Scientist: The target is a KOW domain-containing protein from Caudoviricetes.

Target sequence: MNPLDITKSDIGKTLRIETKVKSKPIRGKIVEVINHTSYVRVELATGFATRGMMLTADNDVSFED

Starting binder: MSAEQKLSAIFLTLLKQAPAVRAEGASRAAARRVVDRLGRRFGFSPDHKRRLTDAFLPLVKGEKGSQSDLLNTAQSVVDEINQ

Modelled complex:
Amino acid sequence: MNPLDITKSDIGKTLRIETKVKSKPIRGKIVEVINHTSYVRVELATGFATRGMMLTADNDVSFED
Amino acid sequence: MSAEQKLSAIFLTLLKQAPAVRAEGASRAAARRVVDRLGRRFGFSPDHKRRLTDAFLPLVKGEKGSQSDLLNTAQSVVDEINQ
Repeated sequence: MNPLDITKSDIGKTLRIETKVKSKPIRGKIVEVINHTSYVRVELATGFATRGMMLTADNDVSFED
Repeated sequence: MSAEQKLSAIFLTLLKQAPAVRAEGASRAAARRVVDRLGRRFGFSPDHKRRLTDAFLPLVKGEKGSQSDLLNTAQSVVDEINQ
């Protein structure tokens, strides 16, 4: 999906982000979303930590479960 | 201007200027002129300008993953300016 379509209504969903290394996708539960015109900032809960990421239309993302 | 506002402005400006730079032949000199103009506004060092030009040119050329790479480079530059 297009990451720019992620909104605050998606908080609580698990986001899967494909990386250059196909066997190592980034996964995390969305806990915050900040939308910008051409990118989105998400905060992901990944186990015991929270990770901030910036996503553009170039990123390949999907929701799991 | 907050760091987040600076990042958003830098990234959006470069995205909006990429078609014009491509129309001029996608040269590094044309890409550098756009970055130099931003540098006057945001106080880029020569190293910042070089790194942003290096990340901007693939975007001008339409290379895969170039938006994310540029955004990450711009974030690094903004972090250094705001130190």

Colleague: Every structure and binding effect we discuss is computed, not measured.

Scientist: The first round makes E4W and F11L in binder helix 1. Glu4 hydrogen-bonds to target His36 and Tyr39 and forms a salt bridge with Arg41. Phe11 rests against target Ser38, Tyr39 and Thr56. What happens?

Colleague: Computed binding drops sharply, and no reliable pose emerges. Tryptophan cannot replace the charge pairing and leucine offers less surface than the ring, so either could be responsible.

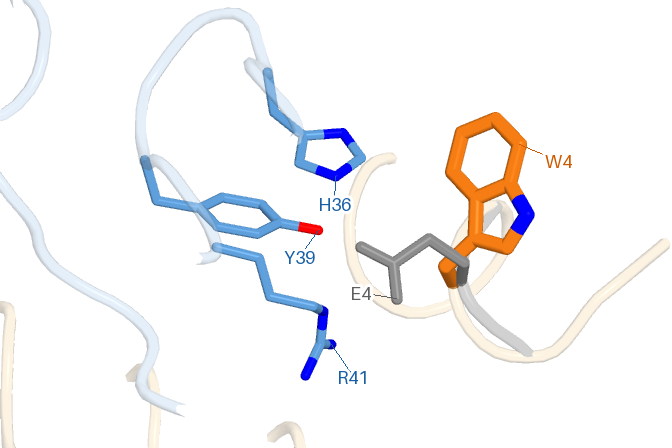
E4W overlaid on the baseline pose near His36, Tyr39 and Arg41, with the old side chain gray, the new one orange and target residues blue. Each close-up shows one of several predicted models, with close polar atoms joined by dashes; only those that persist from model to model count as bonds in the text.

Scientist: What about F11K alone, replacing that same ring?

Colleague: It comes out far behind in the prediction, with no dependable pose. A flexible, charged lysine probably fits poorly where a flat ring lay.

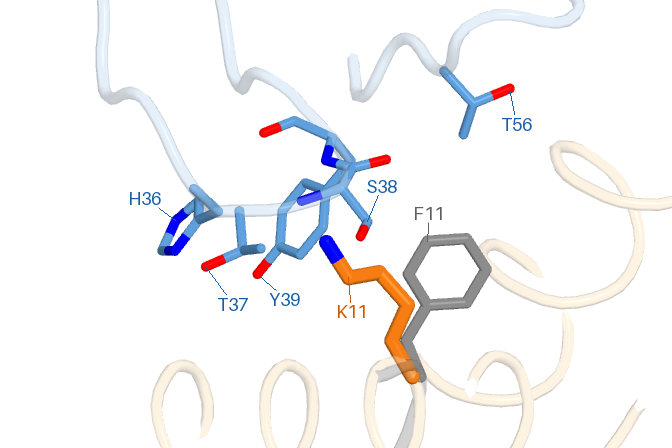
F11K overlaid on the baseline pose near target Ser38, Tyr39 and Thr56.

Scientist: Next are L12A and S68Q. Leu12 grazes target Thr37 and Ser38, while Ser68, in helix 4, hydrogen-bonds to target Thr56 and Asn59.

Colleague: Computed binding goes up, and this becomes the baseline. Ala12 packs against Thr37, Gln68 hydrogen-bonds to the target's Met54 backbone, and binder Ser8 now meets target His36. Less bulk at 12 and longer reach at 68 may both help.

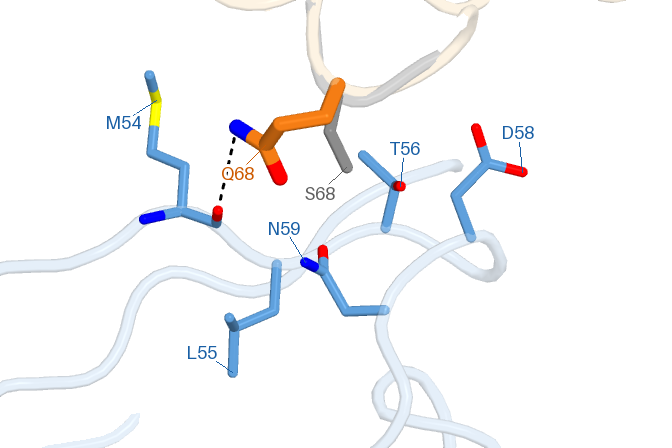
S68Q with target Met54, Thr56 and Asn59.

Scientist: And N82H? Asn82, near the end of helix 4, has no lasting target contact.

Colleague: The prediction is essentially unchanged. Histidine makes no lasting contact either, and the baseline keeps Asn82.

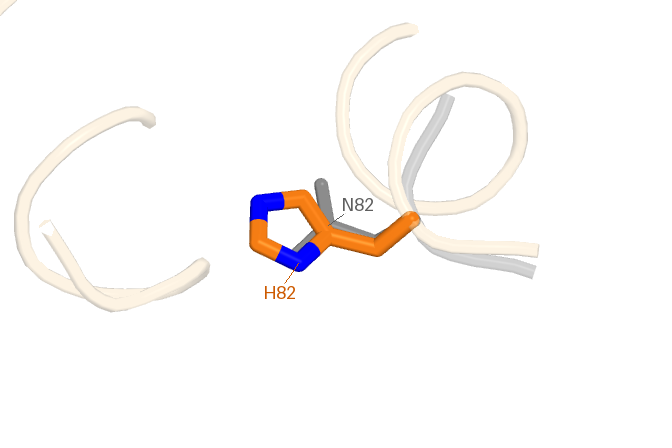
N82H, with no target residue close enough to draw.

Scientist: Now L7E with D69F. Leu7 lies against target Tyr39, and Asp69 forms a salt bridge with target Lys20.

Colleague: The pair is predicted to weaken binding greatly, leaving the pose uncertain. Putting charge into a hydrophobic contact and removing a salt bridge are both plausible costs.

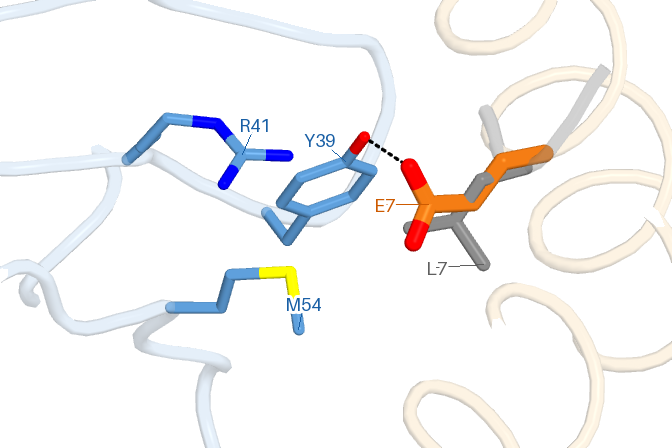
L7E with target Tyr39, Arg41 and Met54.

Scientist: How does F11H fare? Phe11 still sits against target Ser38, Tyr39 and Thr56.

Colleague: It comes out ahead in the prediction and joins the baseline. His11 packs against Ser38 and hydrogen-bonds to it. Binder Ser8 gains a hydrogen bond to target His36, and Gln68 a backbone bond to target Asp58, though Gln75 loses its bond to target Arg41. Unlike lysine, histidine combines polarity with a flat ring, which seems to suit this loop.

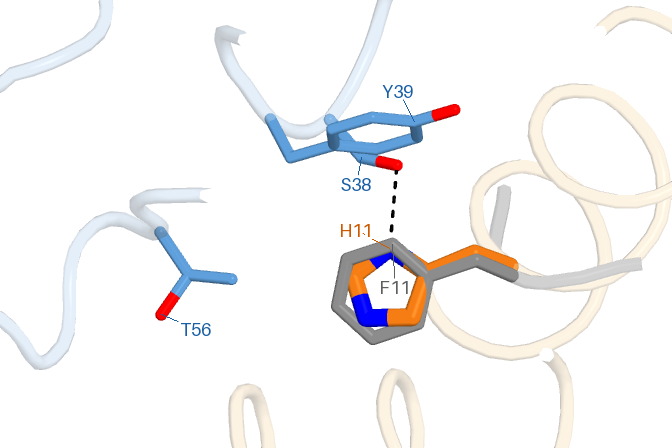
F11H with target Ser38, Tyr39 and Thr56.

Scientist: Then S66A, L71A and Q75H, in helix 4. Ser66 has a backbone hydrogen bond to target Asp58, Leu71 packs against target Tyr39 and Met54, and Gln75 brushes Met54.

Colleague: Computed binding falls steeply, without a trustworthy pose. Shrinking Leu71 could leave a hydrophobic gap, but its effect cannot be separated from the others.

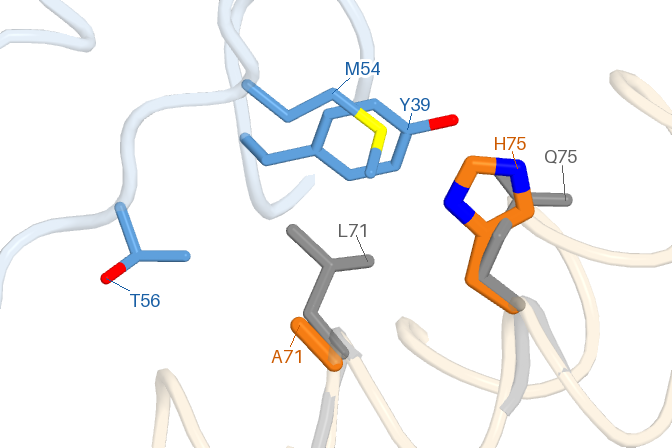
Q75H and L71A overlaid on the baseline pose near target Tyr39, Met54 and Thr56.

Scientist: What does Q68S do? Gln68 bonds to the target's Met54 backbone and has that backbone bond to Asp58.

Colleague: The reversal lands far behind in the prediction, with no settled pose. Serine is probably too short to reach Met54. The starting design docks with serine here, so the need for glutamine may depend on the mutations at 11 and 12.

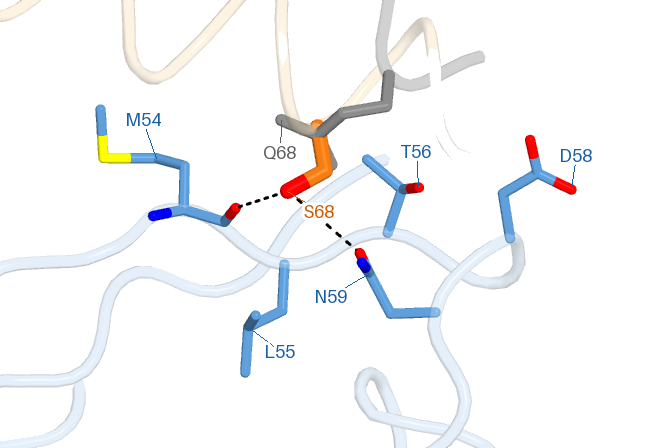
Q68S with target Met54, Thr56 and Asp58.

Scientist: Take L15E, S66F and Q75F. Leu15 skims target Ser38, Ser66 has its backbone bond to Asp58, and Gln75 lightly touches Met54.

Colleague: Together they are predicted to weaken binding severely, and the placement is unreliable. The rings might crowd the interface, or the new charge might disturb helix 1.

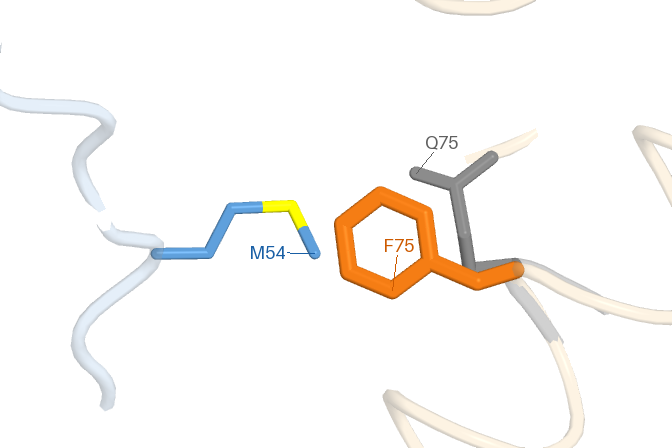
Q75F overlaid on the baseline pose near target Met54.

Scientist: And E4L with S8Q? Both original residues pack against target His36 and hydrogen-bond to it, and Glu4 also pairs with Arg41.

Colleague: Computed binding goes far down, with no credible pose. Leucine cannot make Glu4's polar bonds, and glutamine may be too long for Ser8's place.

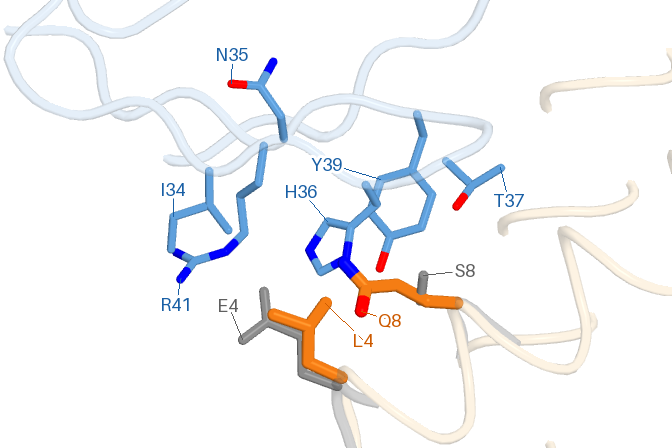
E4L and S8Q overlaid on the baseline pose near target His36 and Arg41.

Scientist: Next, H11F and Q17E. His11 bonds to target Ser38, while Gln17 has no persistent target contact.

Colleague: This comes out behind in the prediction. Phe11 packs against target Ser38, Tyr39 and Thr56 but cannot make histidine's hydrogen bond, and the bonds from binder Ser8 to His36 and Gln68 to Asp58 disappear. Glu17 makes no steady contact, so the loss likely comes from position 11.

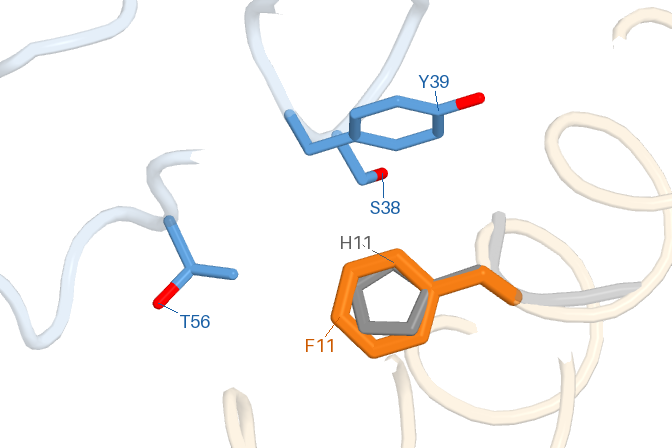
H11F with target Ser38, Tyr39 and Thr56.

Scientist: What about H11M, S66E and Q75M? The baseline residues touch target Ser38, Asp58 and, faintly, Met54, respectively.

Colleague: Computed binding drops a long way, and the pose is unresolved. Methionine lacks histidine's ring and hydrogen bonding, and Glu66 could repel Asp58, but neither cause is isolated.

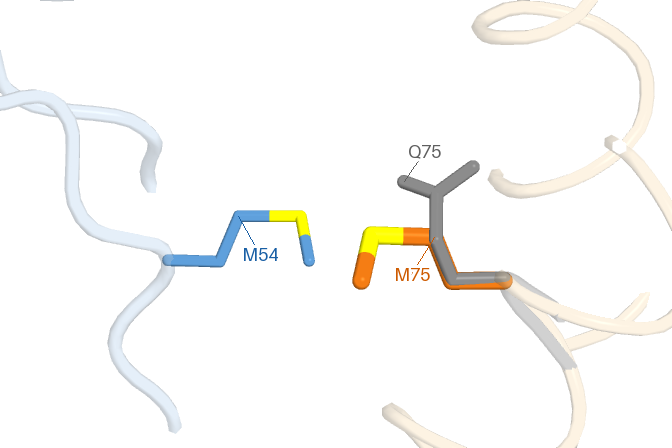
Q75M overlaid on the baseline pose near target Met54.

Scientist: And E4L by itself, replacing the glutamate that engages target His36 and Arg41?

Colleague: That alone is predicted to weaken binding drastically, with no reliable docking. Glu4's salt bridge and hydrogen bond appear to anchor helix 1. Their loss could also account for the earlier rounds that replace it.

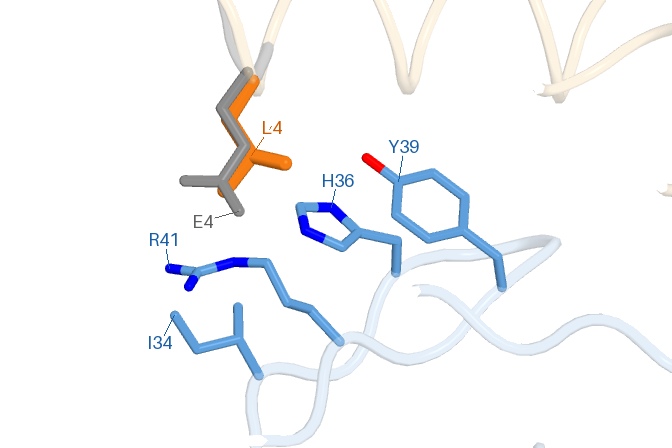
E4L overlaid on the baseline pose near target His36, Tyr39 and Arg41.

Scientist: Now A12G and Q67N. Ala12 packs against target Thr37, and Gln67 against target Thr56 and Asp58. They make backbone bonds to Ser38 and Asp58, respectively.

Colleague: The variant finishes far behind in the prediction. Asn67 retains those contacts and Gly12 keeps its backbone bond, but the Thr37 packing goes, as does binder Ser66's bond to Asp58. Glycine may also loosen the helix, since the lost contacts look modest for such a drop.

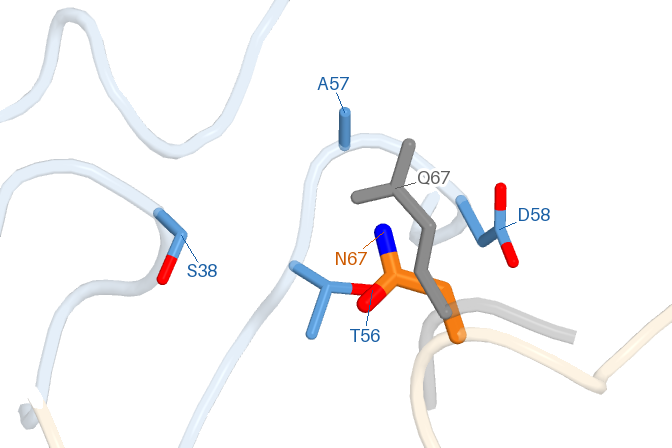
Q67N with target Thr56, Ala57 and Asp58.

Scientist: Then A9E, V60A and G65W. Ala9 in helix 1 and Val60 in helix 3 lack steady target contacts. Gly65, in the loop before helix 4, just grazes target Asp58.

Colleague: Computed binding goes up, and all three enter the baseline. Trp65 spreads across target Thr19, Lys20, Asp58 and Asn59. Binder Gln68 adds a bond to the Thr56 backbone, and Asp69 regains its salt bridge with Lys20. Glu9 and Ala60 make no steady contact, so the broad ring is the likeliest contributor, though it is not tested alone.

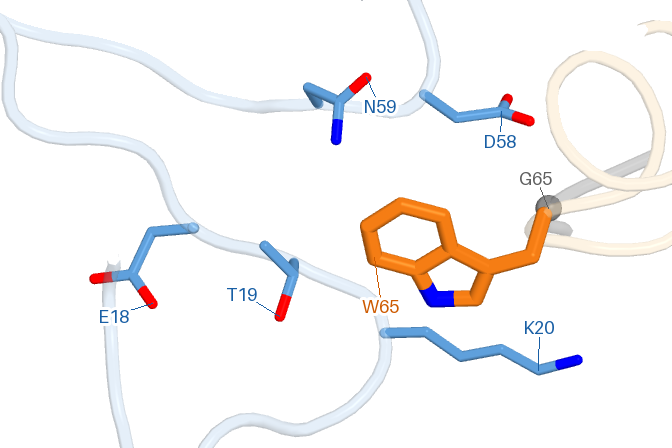
G65W with target Thr19, Lys20, Asp58 and Asn59.

Scientist: How about Q68M and L71I? Gln68 hydrogen-bonds to target Met54, Thr56 and Asp58, and Leu71 lies against Tyr39 and Met54.

Colleague: Computed binding goes down. Met68 packs against target Lys20 and has backbone bonds to Thr56 and Asp58, but its side chain cannot replace glutamine's hydrogen bonds. Ile71 keeps leucine's partners and adds Thr56, while binder Leu7 loses contact with Met54. The added packing apparently does not cover the losses.

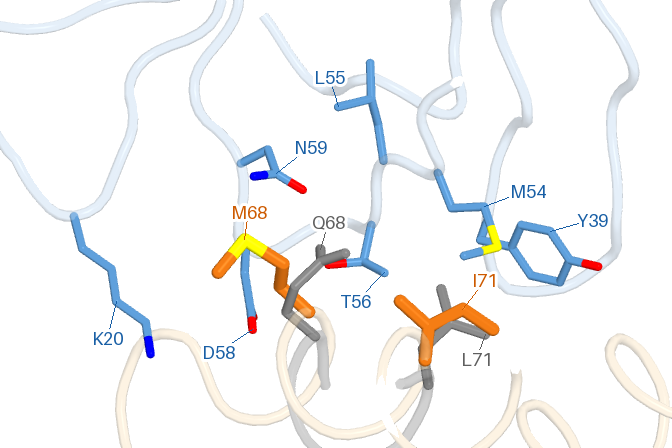
Q68M and L71I with target Lys20, Tyr39, Met54 and Thr56.

Scientist: And Q67F with D69E? Gln67 sits against target Thr56 and Asp58, with a backbone bond to the latter, and Asp69 pairs with Lys20.

Colleague: They come out far behind in the prediction, with no convincing pose. Phenylalanine may crowd this polar loop, and glutamate, despite keeping the charge, may misalign the salt bridge.

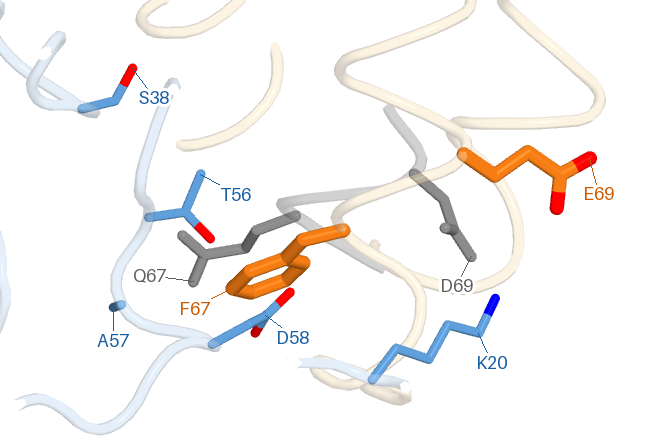
Q67F and D69E overlaid on the baseline pose near target Lys20, Thr56 and Asp58.

Scientist: What of E4L with S8H? Glu4 and Ser8 still bond to target His36, and Glu4 to Arg41.

Colleague: Computed binding plunges, and the pose is uncertain. E4L does this alone on the previous baseline, so all we learn about His8 is that it provides no rescue.

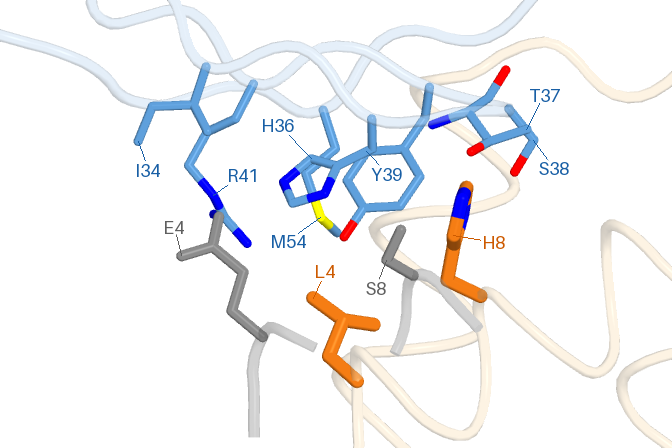
S8H and E4L overlaid on the baseline pose near target His36, Tyr39 and Arg41.

Scientist: Which design is best overall?

Colleague: The one carrying A9E, F11H, L12A, V60A, G65W and S68Q. It comes out far ahead of the start in the prediction, with a confidently modelled interface.

Final binder: MSAEQKLSEIHATLLKQAPAVRAEGASRAAARRVVDRLGRRFGFSPDHKRRLTDAFLPLAKGEKWSQQDLLNTAQSVVDEINQ

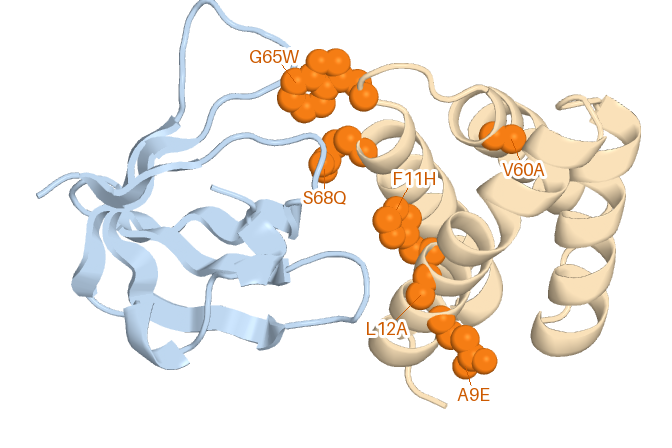
The final complex, with the target pale blue, the binder pale orange and side chains differing from the start as orange spheres.

Scientist: So what does this target want from a binder?

Colleague: On helix 1, the predictions favor glutamate at 4 for target His36 and Arg41, and histidine at 11 for Ser38. Small Ser8 and Ala12 fit against His36 and Thr37, while binder Leu7 and Leu71 cover the hydrophobic patch of Tyr39 and Met54.

Around helix 4, they favor glutamine at 68 to reach the target backbone at Met54 and Thr56, and apparently a broad aromatic ring at 65 beside Thr19 and Lys20. Binder Ser66 and Gln67 hold target Asp58 through backbone bonds, and Asp69 pairs with Lys20.

The clearest things to avoid are leucine at 4, lysine at 11 and, in the improved background, serine at 68. Charge at 7, glycine at 12, alanine at 71 and phenylalanine at 66, 67 or 69 also look unfavorable, though that evidence comes only from combined mutations.